The target was an asparagine synthetase domain-containing protein from Actinomycetes, possibly represented here by just one domain. The site was a largely helical surface, with aliphatic and aromatic side chains alongside a polar stretch bearing two adjacent arginines.

Target sequence: MPIRHWLRDEMYGWARDIVRDSQADHLVDLAAVSRMIDAHREGPIDHSRRIWTLLVFLIWHGIFVEDRIRPEIPEPAYPVML

The starting binder was an antibody Fv: VH: QVQLVQSGAEVKKPGSSVKVSCKASGGIIRKLIISWVRQAPGQGLEWMGWIFVVLGKPNYAQKFQGRVIITADESSNTAYMELNSLKSEDTAVYYCAKIDFKYDPDDPTDIAPAPDIWGQGTMVTVSS VL: DIVLTQTPLSLPVSLGDQASISCRSSQSLVDSDGYTSLHWYLQKPGQSPKLLIYKVSNRASGVPDRFSGSGSGTDFTLKISRVEAEDLGVYFCSQDYDFDLDTFGAGTKLELK

Folding the sequences together gives this model.
Amino acid sequence: MPIRHWLRDEMYGWARDIVRDSQADHLVDLAAVSRMIDAHREGPIDHSRRIWTLLVFLIWHGIFVEDRIRPEIPEPAYPVML
Amino acid sequence: QVQLVQSGAEVKKPGSSVKVSCKASGGIIRKLIISWVRQAPGQGLEWMGWIFVVLGKPNYAQKFQGRVIITADESSNTAYMELNSLKSEDTAVYYCAKIDFKYDPDDPTDIAPAPDIWGQGTMVTVSS
Amino acid sequence: DIVLTQTPLSLPVSLGDQASISCRSSQSLVDSDGYTSLHWYLQKPGQSPKLLIYKVSNRASGVPDRFSGSGSGTDFTLKISRVEAEDLGVYFCSQDYDFDLDTFGAGTKLELK
């Protein structure tokens, strides 16, 4: 369960930044997503499945609808979850 | 509208590999999330993996980890699935499908991925 | 792993009948946030699967309102209020409880008596 652990540690800040920078607030309650990320980190309940789905959507939206995320940069800036 | 056209049927020997192609038309493959699913004769559907094409790193079902390679070539607008070390149990129709994000219209956080546009399927027969 | 068990495996009907298909999960499909991602597909003979119902009860675009989905937890039902000839085929339930672990039921064949 590496994504469960990563969202509590290595990827927590990155996940919060994806939500903070998103312009998808008309489709997704971004404040609720931020609370879910924090609840996952700080509490016993595993929210990683829902967080992962929302992050993939927000990244997609950021690339193709918002034109804000630059995927052509050759660094692995966006993790692909296993 | 996006359409997915797959490569033709293949007959393979046990121990060999197969690479199935999935060409997109009516859309740019780099904008797509492509899922691969197979169906053995008379059986249900079995998910194999997916790729967010622009990000280039695939995700595999645990059952196929180590045997499946999912890739995409943006210049040919084509996704690929390669399955190695073939066995007779791998005889199936292999589908590519475009994943779309499905919203609950009454709940703005309730988003789920689902395959919605499917290729025509590619029959792969593994026999000695 | 989550196992989806469909019943019946074969459902003979007459046109105009009501049909009911069950999908039972080996564990609850309600995630820790209270959401359920259980979908239904129809595969007509010689065709690829087509999304019918998503997230338990939402009809996909172009799906007639004679199709309805319901259920919660481990037990889910697809109903067809009035079977038509174009509804014949194999129905699959699927779930995405963990994004990396999509699974499908074995299918229910809706066929004429």

Residues are numbered sequentially along each chain, and binder residues are marked heavy or light. Every structure described here, and every gain, loss or lack of change, was a computational estimate rather than a measurement.

In the starting model, the second and third heavy-chain binding loops, CDR-H2 and CDR-H3, covered the hydrophobic surface around target Val56, Phe57, Trp60 and Phe64. The light chain faced target His47, Arg49 and Arg50. Each mutant was built on the running best, initially this design, and compared with it.

The first edit was heavy Leu55 to Phe, at a CDR-H2 position that rested against target Tyr78. Predicted affinity fell. The mutant could not be placed reliably on the target, so no contacts explained the loss, and leucine stayed.

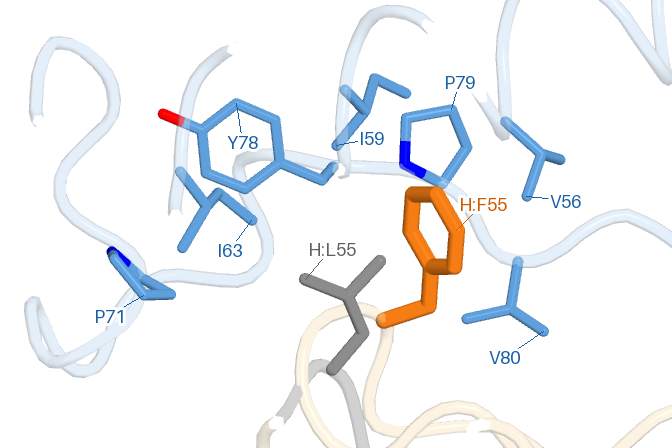
Heavy Leu55 to Phe is overlaid on the earlier pose near target Ile59, Pro71 and Tyr78, with the old side chain gray, the new one orange and target residues blue. Here and below, any dashes link polar atoms that lie close in one sampled model; the text goes by what most predictions agree on, which may be fewer bonds.

In CDR-L3, light Phe99 to Asn replaced a ring that lay against target Thr53. This mutant was a poorer predicted binder, and its binding mode was uncertain. A small polar amide probably could not supply the nonpolar surface that the ring had offered.

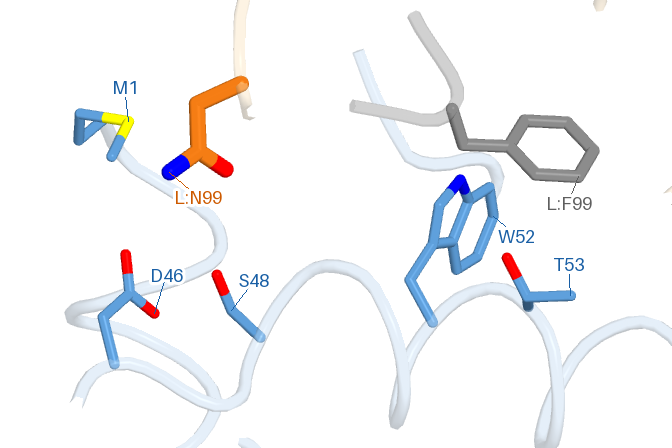
Light Phe99 to Asn is superimposed on the earlier pose beside target Trp52 and Thr53.

The next mutant combined heavy Leu55 to Ser with light Tyr35 to Ser, shortening side chains that touched target Tyr78 and Arg50, respectively. It ranked worse and gave no dependable model of the complex. Lost packing was a plausible cause, but neither edit could be singled out.

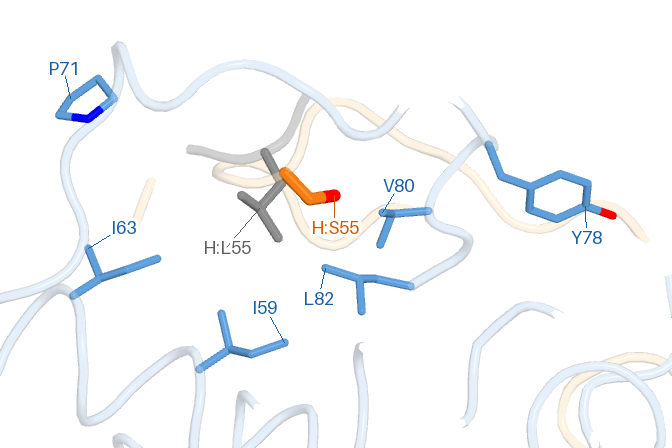
Heavy Leu55 to Ser is shown with target Pro71, Tyr78 and Leu82.

Heavy Phe101 to Leu was paired with light Asp96 to Asn. The phenylalanine, in CDR-H3, sat on target Val56 and Phe57, whereas the aspartate had no consistent partner on the target. Predicted affinity was lower, and the new contacts were unresolved. Either the smaller hydrophobic side chain or the missing negative charge might have been responsible.

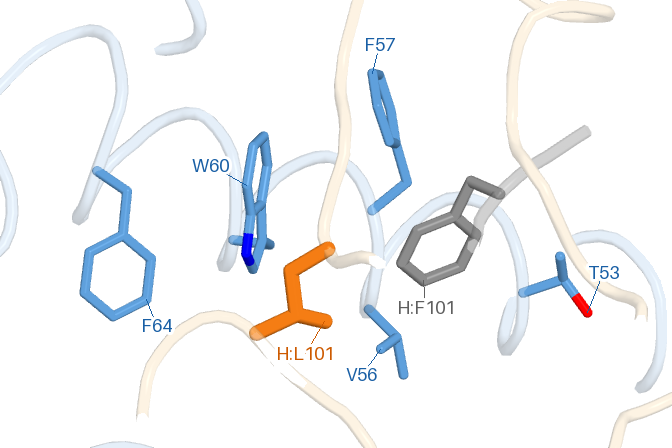
Heavy Phe101 to Leu is overlaid on the earlier pose near target Val56, Phe57 and Trp60.

Light Phe99 to Trp enlarged the ring that met target Thr53. Predicted affinity fell, and no trustworthy arrangement of the complex emerged. Since asparagine had also ranked worse, the position seemed to prefer a nonpolar side chain less bulky than an indole.

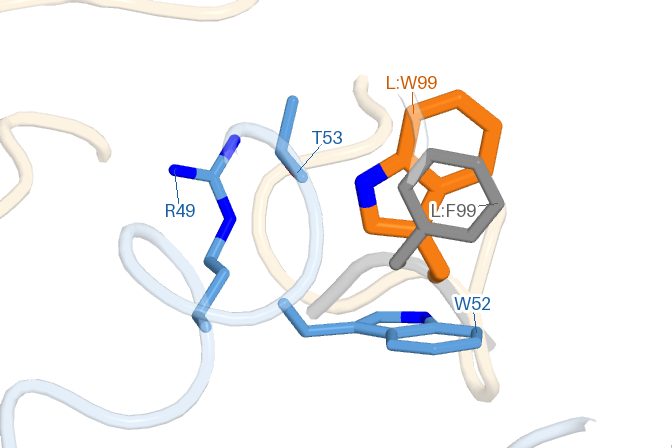
Light Phe99 to Trp is laid over the earlier pose with target Arg49, Trp52 and Thr53.

Heavy Ile111 to Arg altered a CDR-H3 residue whose side chain touched target Val28 and Phe57 and whose backbone hydrogen-bonded to target Arg50. The result was a poorer predicted binder with no well-defined position on the target. Arginine would probably have carried a charge into hydrophobic surroundings, and close to another positive group.

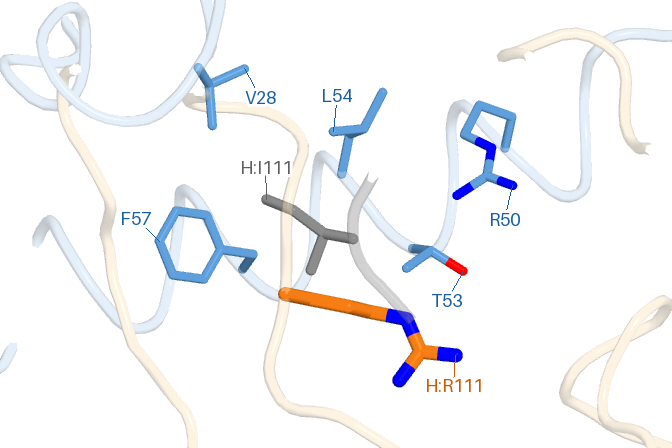
Heavy Ile111 to Arg is superimposed on the earlier pose among target Val28, Arg50 and Phe57.

Heavy Asn59 to Trp removed a CDR-H2 amide that hydrogen-bonded to the backbone of target Met81. Predicted affinity was essentially unchanged. The indole lay against target Trp52 instead, so new packing may have compensated for the missing bond. The starting design remained the running best.

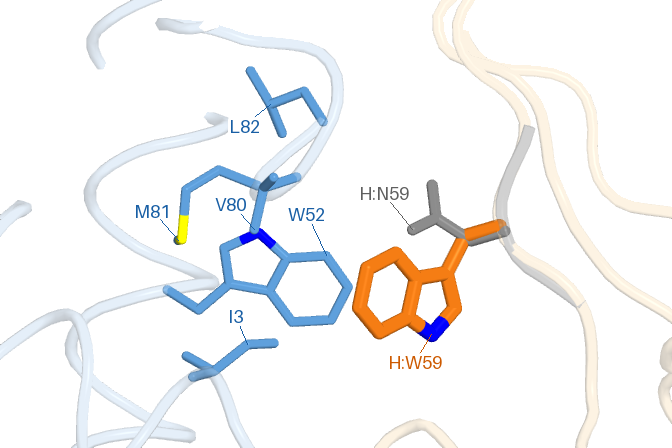
Heavy Asn59 to Trp appears with target Trp52 and Met81.

In CDR-H3, heavy Pro113 to Leu changed a residue in contact with target Thr53. Predicted affinity rose sharply, and this mutant became the running best. Leucine kept that contact and also reached target Trp52. Elsewhere, heavy Tyr103 gained a hydrogen bond to the backbone of target Leu27, and light Asp96 formed a salt bridge with target Arg49. The longer side chain probably filled space that proline could not, while release of proline's backbone constraint may have let the loops settle differently.

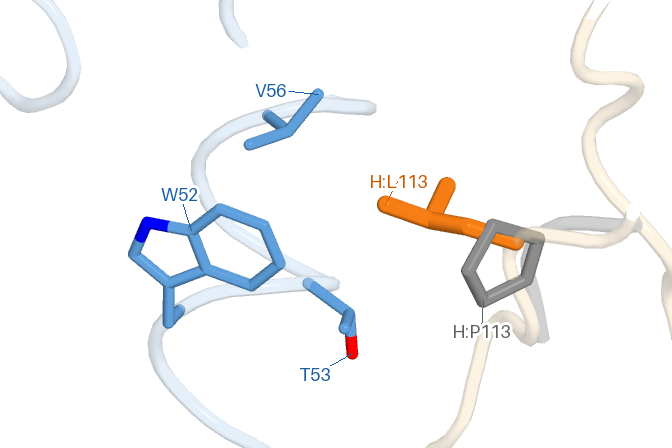
Heavy Pro113 to Leu is shown against target Trp52, Thr53 and Val56.

On that background, heavy Val54 to Tyr was combined with heavy Phe101 to Leu. The valine touched target Phe64 and Pro71, and the phenylalanine now covered target Val56, Phe57 and Trp60. The mutant ranked far worse and could not be positioned with confidence. Crowding by tyrosine, reduced coverage by leucine, or both could have accounted for this.

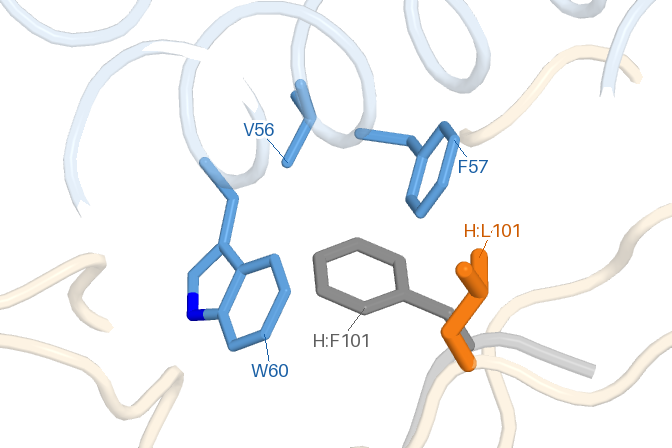
Heavy Phe101 to Leu is laid over the earlier pose beside target Val56, Phe57 and Trp60.

Heavy Val54 to Ser put a small hydroxyl-bearing residue where valine met target Phe64 and Pro71. Predicted affinity was much lower. Serine still touched Phe64 but no longer Pro71, and the hydrogen bond from heavy Tyr103 to target Leu27 disappeared. Valine's branched, nonpolar shape appeared important for spanning the two target rings.

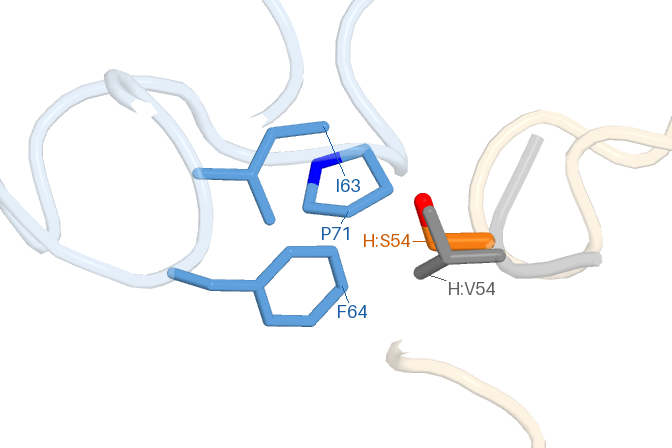
Heavy Val54 to Ser is shown with target Ile63, Phe64 and Pro71.

Light Phe99 to Met replaced a ring that, in the running best, touched target Met1. The mutant ranked about the same and was not retained. Methionine lay against target Arg49 and Trp52, while light Tyr97 lost its contact with Arg49 and heavy Tyr103 lost its hydrogen bond to target Leu27. A flexible hydrophobic chain of moderate size apparently served as well as the ring.

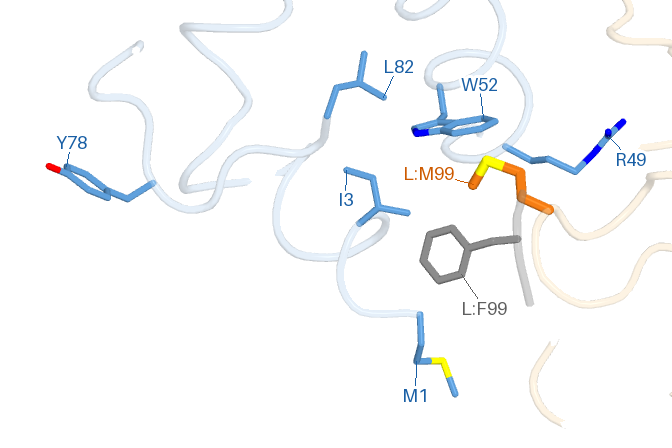
Light Phe99 to Met appears among target Met1, Arg49 and Trp52.

Heavy Val54 to Leu added one carbon to the side chain lodged against target Phe64 and Pro71. This was a far poorer predicted binder, with no reliable bound structure. Taken with the serine result, it suggested that hydrophobicity alone was insufficient and that the position needed valine's compact shape.

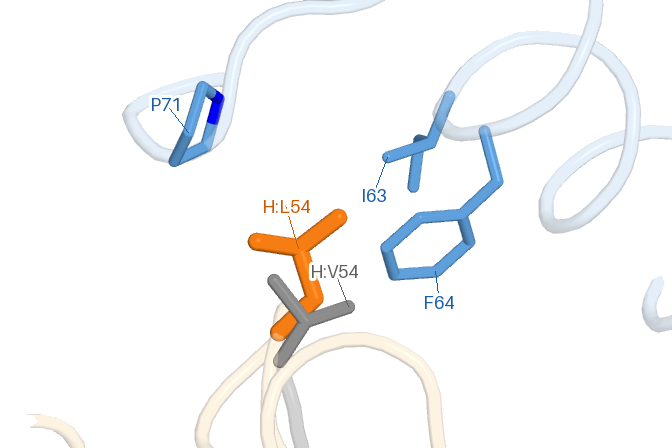
Heavy Val54 to Leu is drawn beside target Ile63, Phe64 and Pro71.

Heavy Pro58 to Ala came together with heavy Phe101 to Asn. The proline made no lasting contact with the target, while the phenylalanine lay across target Val56, Phe57 and Trp60. Predicted affinity fell steeply, and the binding mode was left unclear. An amide seemed a poor match for that hydrophobic patch, although losing proline could also have disturbed CDR-H2.

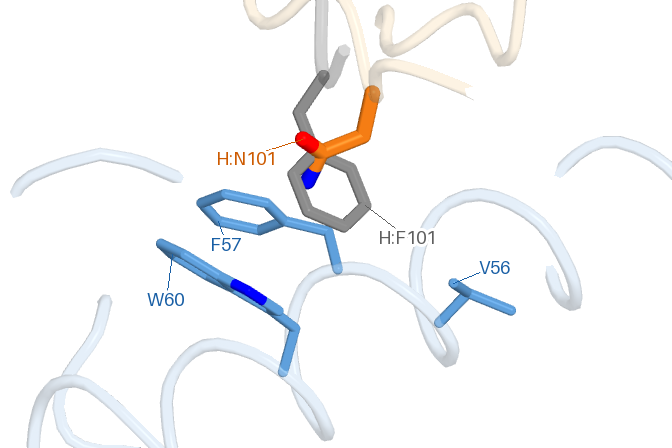
Heavy Phe101 to Asn is shown with target Val56, Phe57 and Trp60.

Heavy Lys57 to Trp changed a side chain that only grazed target Val80. Predicted affinity held about level, and lysine was kept. Tryptophan made the same marginal contact, and the salt bridge between light Asp96 and target Arg49 was lost. The large ring apparently found little additional surface to bury.

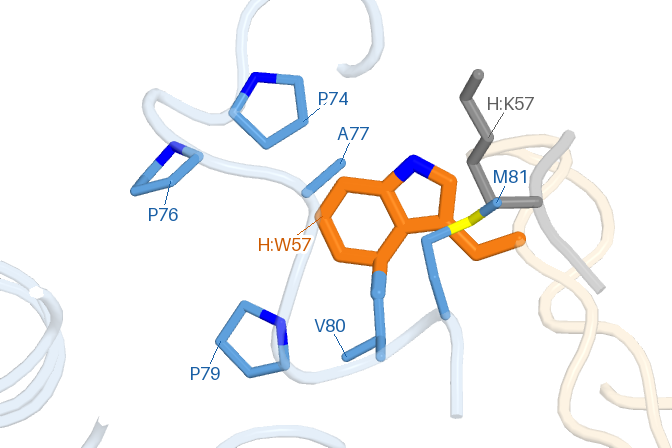
Heavy Lys57 to Trp appears near target Pro79, Val80 and Met81.

Light Tyr97 to Trp exchanged the CDR-L3 ring that leaned on target Arg49. The mutant ranked much as the running best did and was not carried forward. Tryptophan had no persistent contact with the target, which suggested that the tyrosine's packing contributed little in this background.

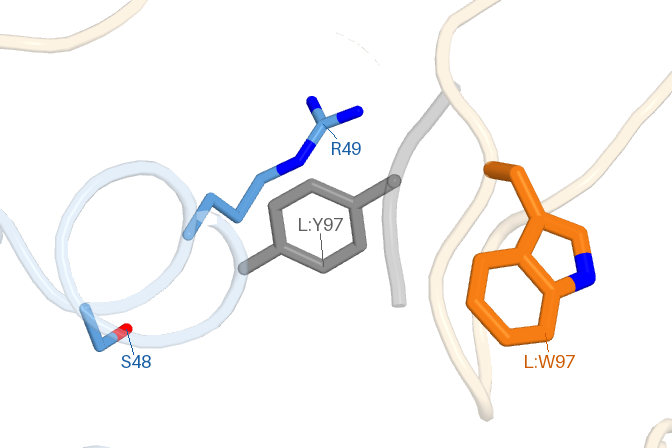
Light Tyr97 to Trp is drawn with target Ser48 and Arg49.

Heavy Tyr103 to His altered a CDR-H3 residue that touched target Leu27 and hydrogen-bonded to its backbone. Predicted affinity was higher, and the edit joined heavy Leu113 in the running best. Histidine lay against target Phe57 instead, and light Tyr35 gained contact with target Arg49. The smaller ring may have fitted more comfortably beside the target helix, and the hydrogen bond seemed dispensable.

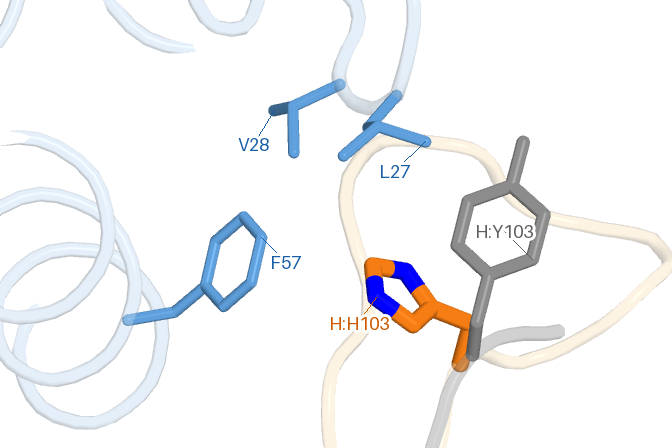
Heavy Tyr103 to His is shown beside target Leu27, Val28 and Phe57.

Heavy Leu55 to Phe was then combined with heavy Lys102 to Tyr. By now the leucine touched target Pro71, Tyr78 and Leu82, whereas the lysine had no regular contact with the target. The mutant was a better predicted binder and became the running best.

Phenylalanine kept leucine's partners and extended to target Ile59 and Ile63, while the tyrosine made no steady contact. Heavy Lys57 gained a hydrogen bond to the backbone of target Leu82, and the backbone of light Tyr97 gained one to target Arg49, although light Asp33 no longer packed against target Arg50. Fuller occupation of a hydrophobic pocket was a plausible explanation. However, the same phenylalanine edit alone had lowered predicted affinity in the starting design, so the gain may have depended on heavy Tyr102, on the edits already retained, or on both.

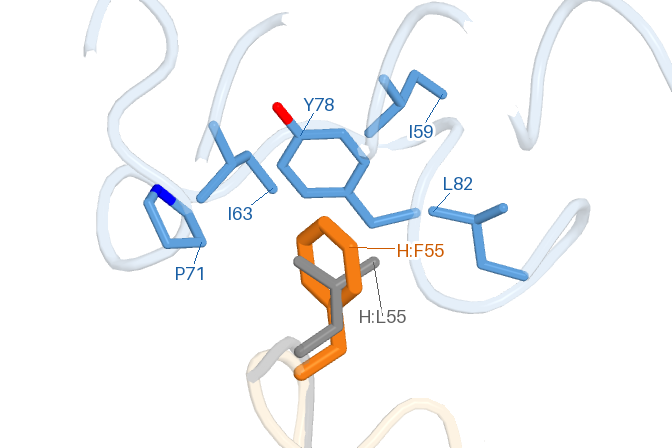
Heavy Leu55 to Phe appears among target Ile59, Ile63, Pro71, Tyr78 and Leu82.

That mutant was the best design overall and ranked far better than the start. It carried four edits, all in the heavy chain: Leu55 to Phe, Lys102 to Tyr, Tyr103 to His and Pro113 to Leu.

Final sequence: VH: QVQLVQSGAEVKKPGSSVKVSCKASGGIIRKLIISWVRQAPGQGLEWMGWIFVVFGKPNYAQKFQGRVIITADESSNTAYMELNSLKSEDTAVYYCAKIDFYHDPDDPTDIALAPDIWGQGTMVTVSS VL: DIVLTQTPLSLPVSLGDQASISCRSSQSLVDSDGYTSLHWYLQKPGQSPKLLIYKVSNRASGVPDRFSGSGSGTDFTLKISRVEAEDLGVYFCSQDYDFDLDTFGAGTKLELK

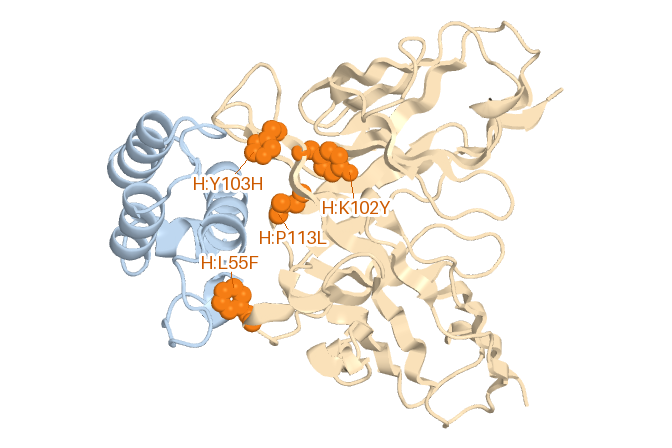
The whole final complex is shown with the target pale blue, the binder pale orange and the side chains that differ from the start as orange spheres.

The predictions favored a binder that fitted the target's hydrophobic surface closely and met its arginines with acidic groups. In the confidently modelled final interface, heavy Phe52, Phe101, Ile111 and Leu113 covered the helix from target Trp52 to Trp60, and heavy Val54 and Phe55 extended the cover toward target Phe64, Pro71 and Tyr78. Heavy Asp107, heavy Asp110 and light Asp33 formed salt bridges with target Arg50, and light Asp96 did so with target Arg49, although none of these acids was edited alone.

The clearest predicted preferences were for leucine over proline at heavy 113, histidine over tyrosine at heavy 103, compact valine at heavy 54, and a medium-sized nonpolar residue, phenylalanine or methionine, at light 99. Phenylalanine at heavy 55 was favored only alongside the other retained edits. Heavy Phe101 seemed worth keeping, though it was only ever replaced in double mutants. Tryptophan brought no predicted gain at heavy 57, heavy 59 or light 97. The predictions favored avoiding arginine at heavy 111, polar or larger side chains at heavy 54, and either a small amide or a bulky indole at light 99.